# Mutating a helical minibinder against a methylated-DNA methyltransferase

The chemical problem at this site was its mixed character. Strands and loops presented small and aliphatic residues alongside polar and charged ones, so a binder had to cover nonpolar surface while accommodating groups that are costly to pull out of water. The target was methylated-DNA--protein-cysteine methyltransferase from Halobacteriales.

Target sequence: MEPAGIYARAIDYLDRYVQVGLAGDRIIAVSFPETPANDAATDHPLLDRLEAYFEGEPVSFESETVALTMATDHRDVLETLRSVPYGEGITVEALTRMTPGLDPDAEADVRLVRSALAENPVPLVVPDHRVRDGPSGAPPGVEQKLRSIEGLA

Starting minibinder: GLSPRVLEEALSVFRKVALAAERAGVPDFFKLFDIHAALLLGEIDSYEQLLEAARFARRVFRDDPSLVRQIDRLIRLARRERRRARRRGPPN

The two are predicted to dock like this:
Amino acid sequence: MEPAGIYARAIDYLDRYVQVGLAGDRIIAVSFPETPANDAATDHPLLDRLEAYFEGEPVSFESETVALTMATDHRDVLETLRSVPYGEGITVEALTRMTPGLDPDAEADVRLVRSALAENPVPLVVPDHRVRDGPSGAPPGVEQKLRSIEGLA
Amino acid sequence: GLSPRVLEEALSVFRKVALAAERAGVPDFFKLFDIHAALLLGEIDSYEQLLEAARFARRVFRDDPSLVRQIDRLIRLARRERRRARRRGPPN
């Protein structure tokens, strides 16, 4: 097994690839390119789980090992978001309230949460699509399809 | 090895440059991803390796002032910490 690598698989539902970057067994990037990176490998158990998700299985990614390498304030938001289960939606306000040290009545804290969502390097695995009124690290068309899979508006 | 402060800053910068490269579709994406992963895995653990990687990223993003500022901050920090390490070097 490679200690670091890029893995990709075509996902018919998206008309795109799901592409994941791993450092060892830690997920550090997820993206949805129209063309995979050159030399991306195609066989990894995480790709099988991702494929099952796109086929409609209620796969949970909460237990996947993720390395979030951004500033602590963005990291805290994204780590809090990881606890929102499949098929459940929340608001930016609720995520702000759930995140330790943030206040949903503080405009700056709400902006920080929205920034963390927009800059999410691992969409889907860190489920920004479950935040109904927030931005996503995934392309808008992909975000909408993720919400549709999970029965979210 | 790298001081914790330098490593933390390097990880943050290289996460951003790898993501920017992927979104822009530039051919250097794979190498920038590998640098980010290598920092996480401890495979880049000297200031010389880090500075070489940072200069590469700077060339790729020379037309992006925001990323250049962040890369230059990392370079300055790495150079400062390297000078400190050289003065206090390990016992022989």
């Amino acid at each position: 097994m490679e200690p670091a690598g890029i893995y990709a698989r075509a996902i018919d539902y998206l008309d795109r690839y799901v592409q994941v970057g791993l450092a060892g067994d830690r997920i550090i990037a997820v993206s949805f390119p129209e063309t995979p990176a050159n030399d991306a490998a195609t066989d990894h158990p995480l790709l099988d789980r991702l494929e099952a998700y796109f086929e409609g299985e209620p796969v949970s990614f909460e237990s996947e090992t993720v390395a979030l390498t951004m500033a602590t304030d963005h990291r805290d938001v994204l780590e809090t978001l990881r606890s929102v289960p499949y098929g459940e939606g929340i608001t930016v306000e609720a995520l702000t309230r759930m995140t330790p040290g943030l206040d949903p009545d503080a405009e700056a804290d709400v902006r920080l949460v929205r920034s963390a969502l927009a800059e999410n390097p691992v969409p889907l695995v860190v489920p920004d699509h479950r935040v109904r009124d927030g931005p996503s690290g995934a392309p808008p068309g992909v975000e909408q399809k993720l919400r549709s899979i999970e029965g979210l508006a | 090895g790298l001081s914790p402060r330098v490593l933390e800053e390097a990880l943050s910068v290289f996460r951003k440059v790898a993501l920017a490269a992927e979104r822009a579709g530039v051919p250097d994406f794979f190498k920038l991803f590998d640098i980010h992963a290598a920092l996480l895995l401890g495979e880049i653990d000297s200031y010389e390796q880090l500075l070489e990687a940072a200069r590469f990223a700077r060339r790729v993003f020379r037309d992006d002032p925001s990323l250049v500022r962040q890369i230059d901050r990392l370079i300055r920090l790495a150079r400062r910490e390297r000078r400190r390490a050289r003065r206090r070097g390990p016992p022989n």

None of these binders was made or assayed; both the structures and the binding effects are computed predictions. Each variant was built on the best design up to that point, which I call the parent, and compared with it.

## S12I

Against the parent, S12I was predicted to give a better binder. Ser12, in the binder's first helix, had only grazed the target's Thr69, whereas Ile12 lay against Met70 and Ala71 in the same target loop. The binder's Arg15 lost its packing with Thr69, but a branched hydrocarbon covering nonpolar loop residues probably more than repaid that. The mutation was carried forward.

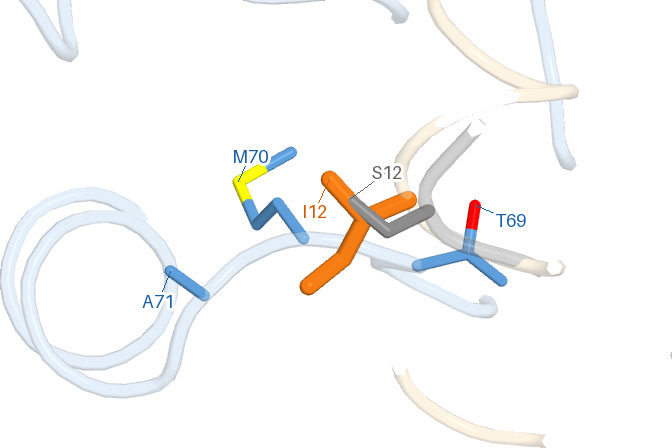
S12I near target Thr69, Met70 and Ala71, with the old side chain in gray, the new one in orange and the target's residues in blue. Throughout, dashed lines are the polar contacts of just the one model drawn; the discussion ignores those that don't recur across predictions.

## L41D

If I had to sum up the prediction for L41D briefly, it'd be "far worse". Leu41, in the binder's second helix, had rested on the target's Ala23. The variant could not be placed reliably on the target, so there were no new contacts to inspect. My inference is that aspartate, with its charge held close to the backbone, offered too little hydrocarbon to cover that alanine. Leu41 stayed.

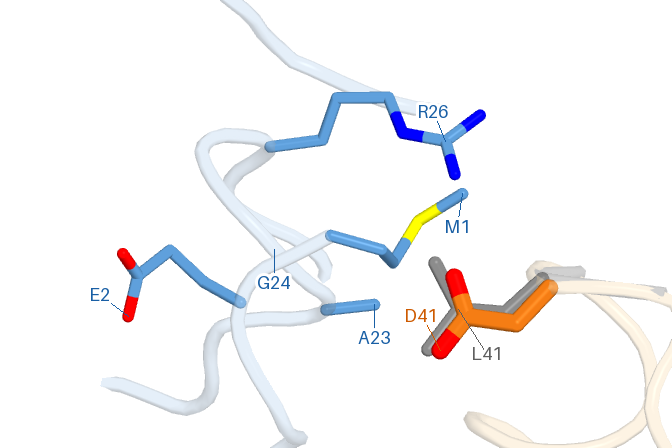
L41D laid onto the parent's pose, near target Ala23, Gly24 and Arg26.

## I12P and L40Y

When I12P and L40Y were introduced together, what we saw was much looser predicted binding. In the parent, Ile12 had covered target Met70 and Ala71, while Leu40, in the second helix, had met target Arg26, Ala67 and Thr69.

No dependable binding geometry emerged for the variant. Proline lacks the amide hydrogen that a helix uses for bonding, and tyrosine's ring may have been too bulky for its site. Either could have done the damage, and neither was kept.

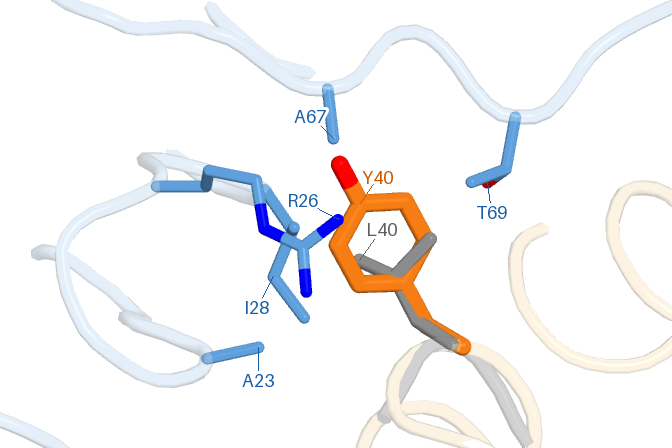
L40Y laid onto the parent's pose, among target Ala23, Arg26, Ile28, Ala67 and Thr69.

## A37I

The binder bearing A37I was predicted to underperform the parent by a wide margin. Ala37, in the second helix, had made only glancing contact with target Ala4, Ala23 and Ile28, and the variant yielded no trustworthy complex. Light contact need not mean spare room: isoleucine probably held the helix away from the target's strands where a methyl group had fitted. Alanine was retained.

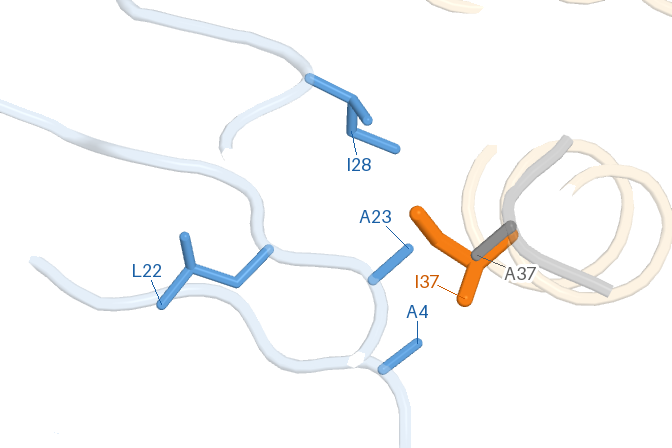
A37I laid onto the parent's pose, facing target Ala4, Leu22, Ala23 and Ile28.

## L40V

With L40V in place, the binder far outperformed the parent in the prediction. Leu40 had leaned on target Arg26, Ala67 and Thr69. Val40 instead settled against the target's strand residues Ala23 and Ile28, and formed a backbone hydrogen bond with Arg26.

Valine is usually less comfortable in a helix than leucine, so the gain likely came from fit, with the shorter side chain seating better on the nonpolar strand surface. This variant became the parent.

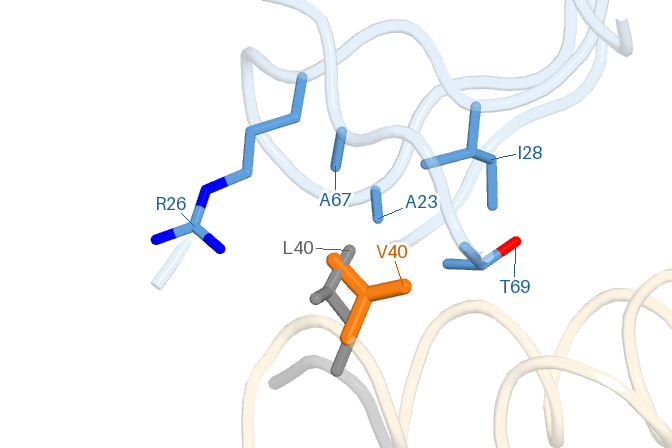
L40V with target Ala23, Arg26, Ile28, Ala67 and Thr69.

## L19Q and F30R

Relative to the parent, L19Q with F30R was predicted to leave the design a better binder. Phe30, in the second helix, had lain against target Ile6, Ala37 and Asp39. Arg30 kept the Ile6 contact and formed a salt bridge with Asp39. In the first helix, the binder's Leu19 had lacked a lasting partner, and its replacement just brushed target Pro121. Meanwhile, the binder's Phe33 lost contact with target Leu22.

Arginine plausibly suited this spot, offering a hydrocarbon stem to the isoleucine and a positive tip to the aspartate. Neither mutation was tried alone, however, so the credit belongs to the pair. Both were carried forward.

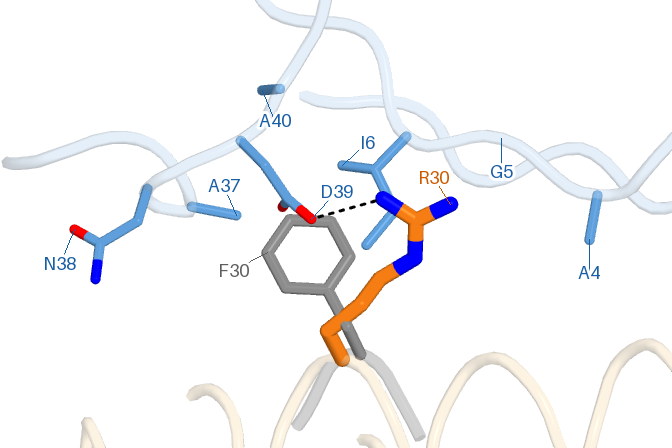
F30R and its target neighbors, including Ile6, Ala37 and Asp39.

## P4E and L77K

In a word, the predicted effect of P4E with L77K was neutral. These binder positions, in the first and fourth helices, made no persistent contact with the target before or after, so the new charges presumably had nothing there to pair with. The parent was kept.

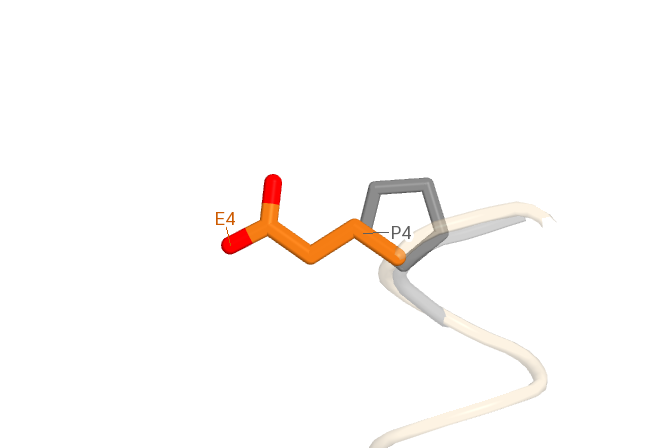
P4E, with no target residue near enough to be drawn.

## D34N

On introducing D34N, what we saw was steady predicted binding. Both Asp34 and Asn34, in the binder's second helix, merely skimmed target Ala4. Swapping a carboxylate for a similarly sized amide apparently mattered little at so marginal a contact, and the mutation was not adopted.

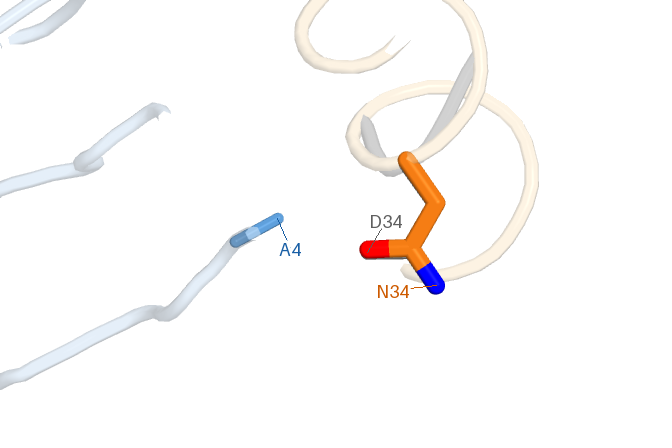
D34N beside target Ala4.

## H36N and V40I

The binder bearing H36N and V40I was predicted to underperform the parent. His36, in the second helix, had packed against target Ile28 and Thr69 and hydrogen-bonded to Thr69, while the smaller Asn36 scarcely reached Ile28. Ile40 kept valine's contacts with target Ala23 and Ile28 and added Thr69.

Elsewhere, the binder's Ile12 left target Ala71, its Phe29 left target Ala37, and its Arg30 lost the salt bridge. In exchange, binder Arg15 met target Met70, and binder Gln19 hydrogen-bonded to the target backbone at Glu119 and Asn120. Losing the histidine ring may have been costly, or the extra bulk at position 40 may have shifted the helix; this variant could not separate the two. Both mutations were dropped.

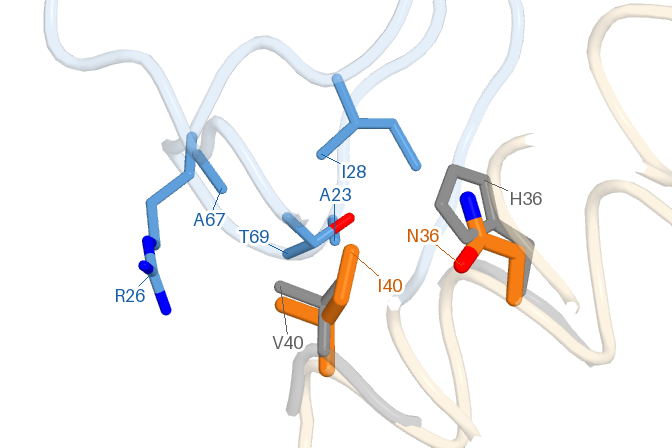
V40I and H36N with target Ala23, Arg26, Ile28, Ala67 and Thr69.

## E81Y and R86A

With E81Y and R86A in place, the binder matched the parent in predicted binding. Both positions lay in the fourth helix, and neither the old charged residues nor their replacements engaged the target steadily. That probably explains why even a new aromatic ring added nothing. The parent stood.

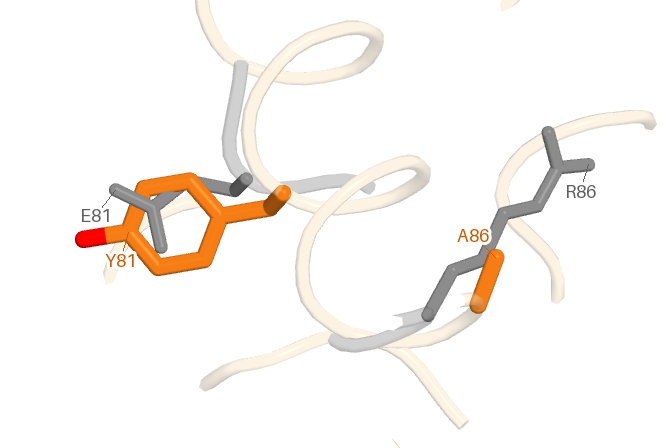
E81Y and R86A, with no target residue close enough to show.

## E22D

Against the parent, E22D was predicted to leave binding essentially unchanged. Glu22, in the binder's first helix, had hydrogen-bonded to the target's Gln19 and Ser31. Aspartate, shorter by a methylene, reached only Ser31.

The binder also lost the Arg30 salt bridge, along with the packing of His36 on target Thr69 and Val40 on target Ile28. It gained Arg15 packing on target Met70, plus hydrogen bonds involving backbone atoms, from its Leu11 to target Thr69 and from its own Gln19 to target Glu119. These changes may have canceled out. Glu22 stayed.

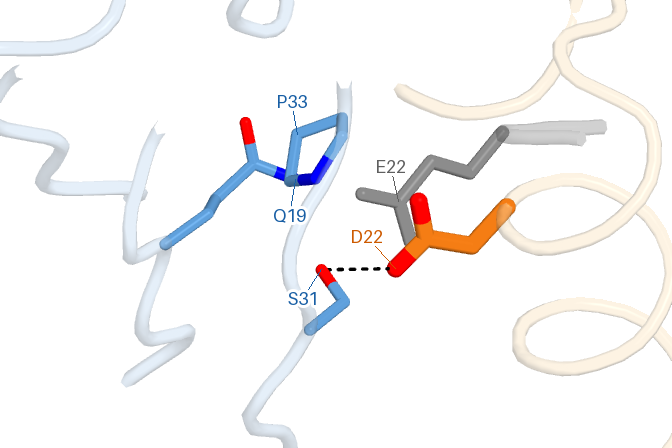
E22D near target Gln19, Ser31 and Pro33.

## L41E

My one-word summary of the prediction for L41E would be neutral. Glu41 preserved leucine's contact with target Ala23 and added a salt bridge to target Arg26. The binder's Arg30 also hydrogen-bonded to the backbone of target Ala4, and its Val40 made a backbone hydrogen bond with Arg26.

The contrast with L41D was instructive, although the parents differed. Glutamate's extra methylene probably let it cover the alanine while carrying its charge out to a partner. With no net gain, Leu41 was kept.

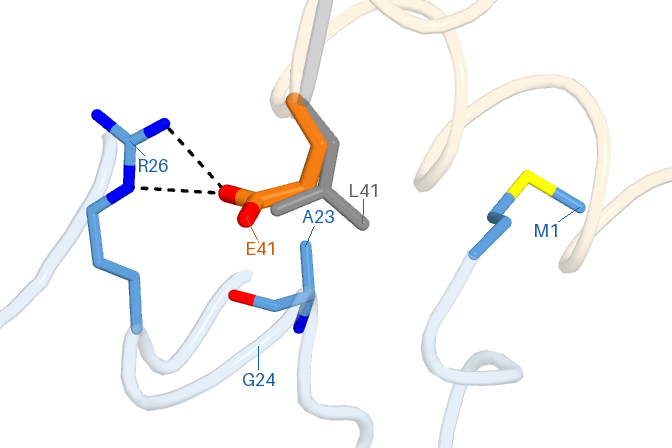
L41E with target Met1, Ala23, Gly24 and Arg26.

## F61M

Introducing F61M left the modelled binding steady. Neither phenylalanine nor the more flexible methionine held a target contact from this position in the binder's third helix. The backbone hydrogen bond between binder Val40 and target Arg26 appeared here too, without evident benefit. The mutation was not retained.

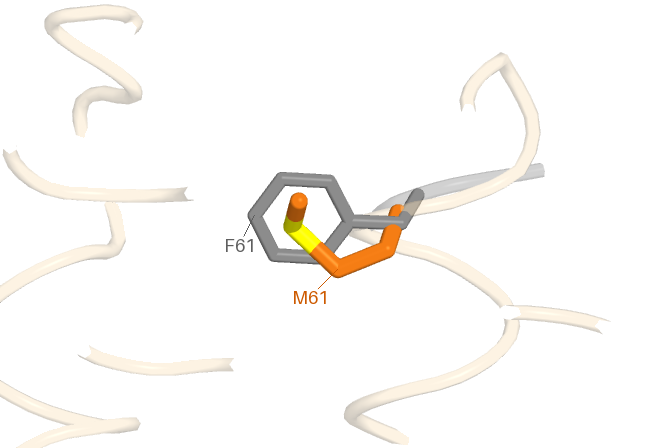
F61M, with no target residue within drawing range.

## Q70E

The binder bearing Q70E was predicted to perform like the parent. Its Gln70, in the fourth helix, had no stable partner on the target, and Glu70 found none either, so the added charge presumably went unfelt at the interface. Glutamine remained.

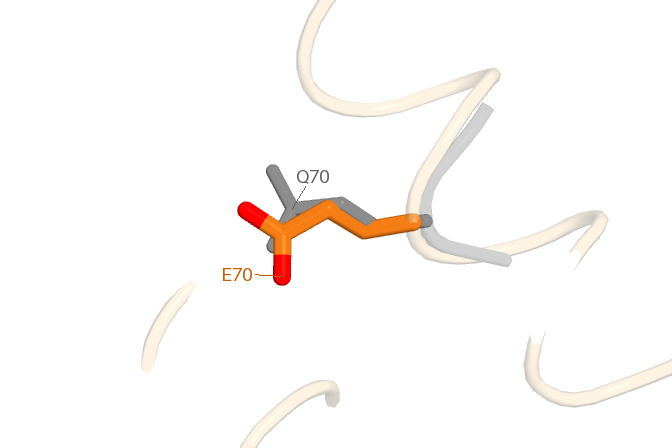
Q70E, with no target residue near enough to appear.

## E22D and R30K

With E22D and R30K in place, the binder was expected to match the parent. Asp22 again bonded to target Ser31 but not target Gln19. Lys30 still lay on target Ile6 but, despite its positive charge, made no salt bridge with Asp39.

Binder His36 lost its packing on target Thr69, as did Val40 on target Ile28. Binder Arg15 gained target Met70, and binder Gln19 hydrogen-bonded to the target backbone at Glu119 and Asn120. The salt bridge thus seemed dispensable, at least when other contacts formed. Neither mutation was carried forward.

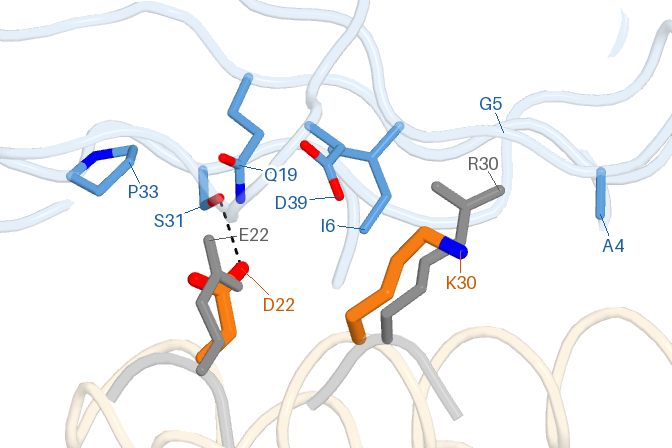
R30K and E22D with target residues including Ile6, Gln19, Ser31 and Asp39.

## The design with S12I, L19Q, F30R and L40V

The best design overall combined S12I, L19Q, F30R and L40V. It was predicted to bind far better than the start, and its interface was modelled with confidence.

Final sequence: GLSPRVLEEALIVFRKVAQAAERAGVPDFRKLFDIHAALVLGEIDSYEQLLEAARFARRVFRDDPSLVRQIDRLIRLARRERRRARRRGPPN

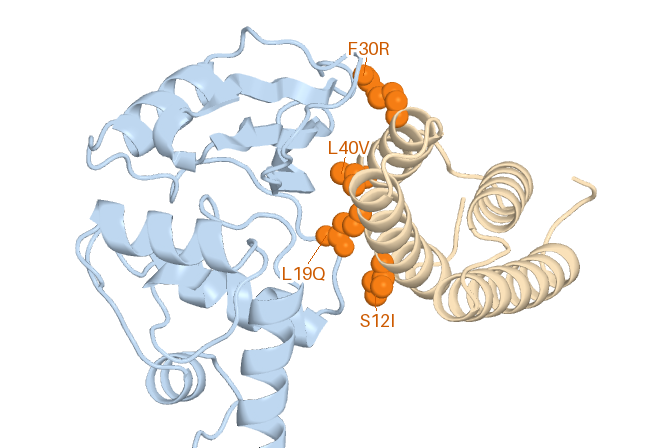
The whole final complex, with the target in pale blue, the binder in pale orange and the side chains that differ from the start as orange spheres.

## What this target wanted from a binder

The predictions favored a second helix fitted closely to the target's strands, with a tiny alanine at binder position 37 and a compact valine at 40. Position 41 did best with enough hydrocarbon to cover target Ala23, whether from leucine or glutamate. The binder's Phe29 and Phe33 covered the surface around target Ile6, and its His36 linked target Ile28 and Thr69, although none of these was mutated alone.

Around that core, the predictions favored a nonpolar isoleucine at binder position 12, against target Met70 and Ala71, and the pairing of Gln19 with a long, positive side chain at 30. Either acidic residue served at 22, opposite target Ser31. The binder's Leu11 and Arg15 completed the interface at target Thr69, with Arg15 also reaching target Glu119 and Pro121.

Mutations away from the interface made little predicted difference. The models argued against isoleucine's bulk at 37, a short carboxylate at 41, and the combinations of I12P with L40Y and H36N with V40I.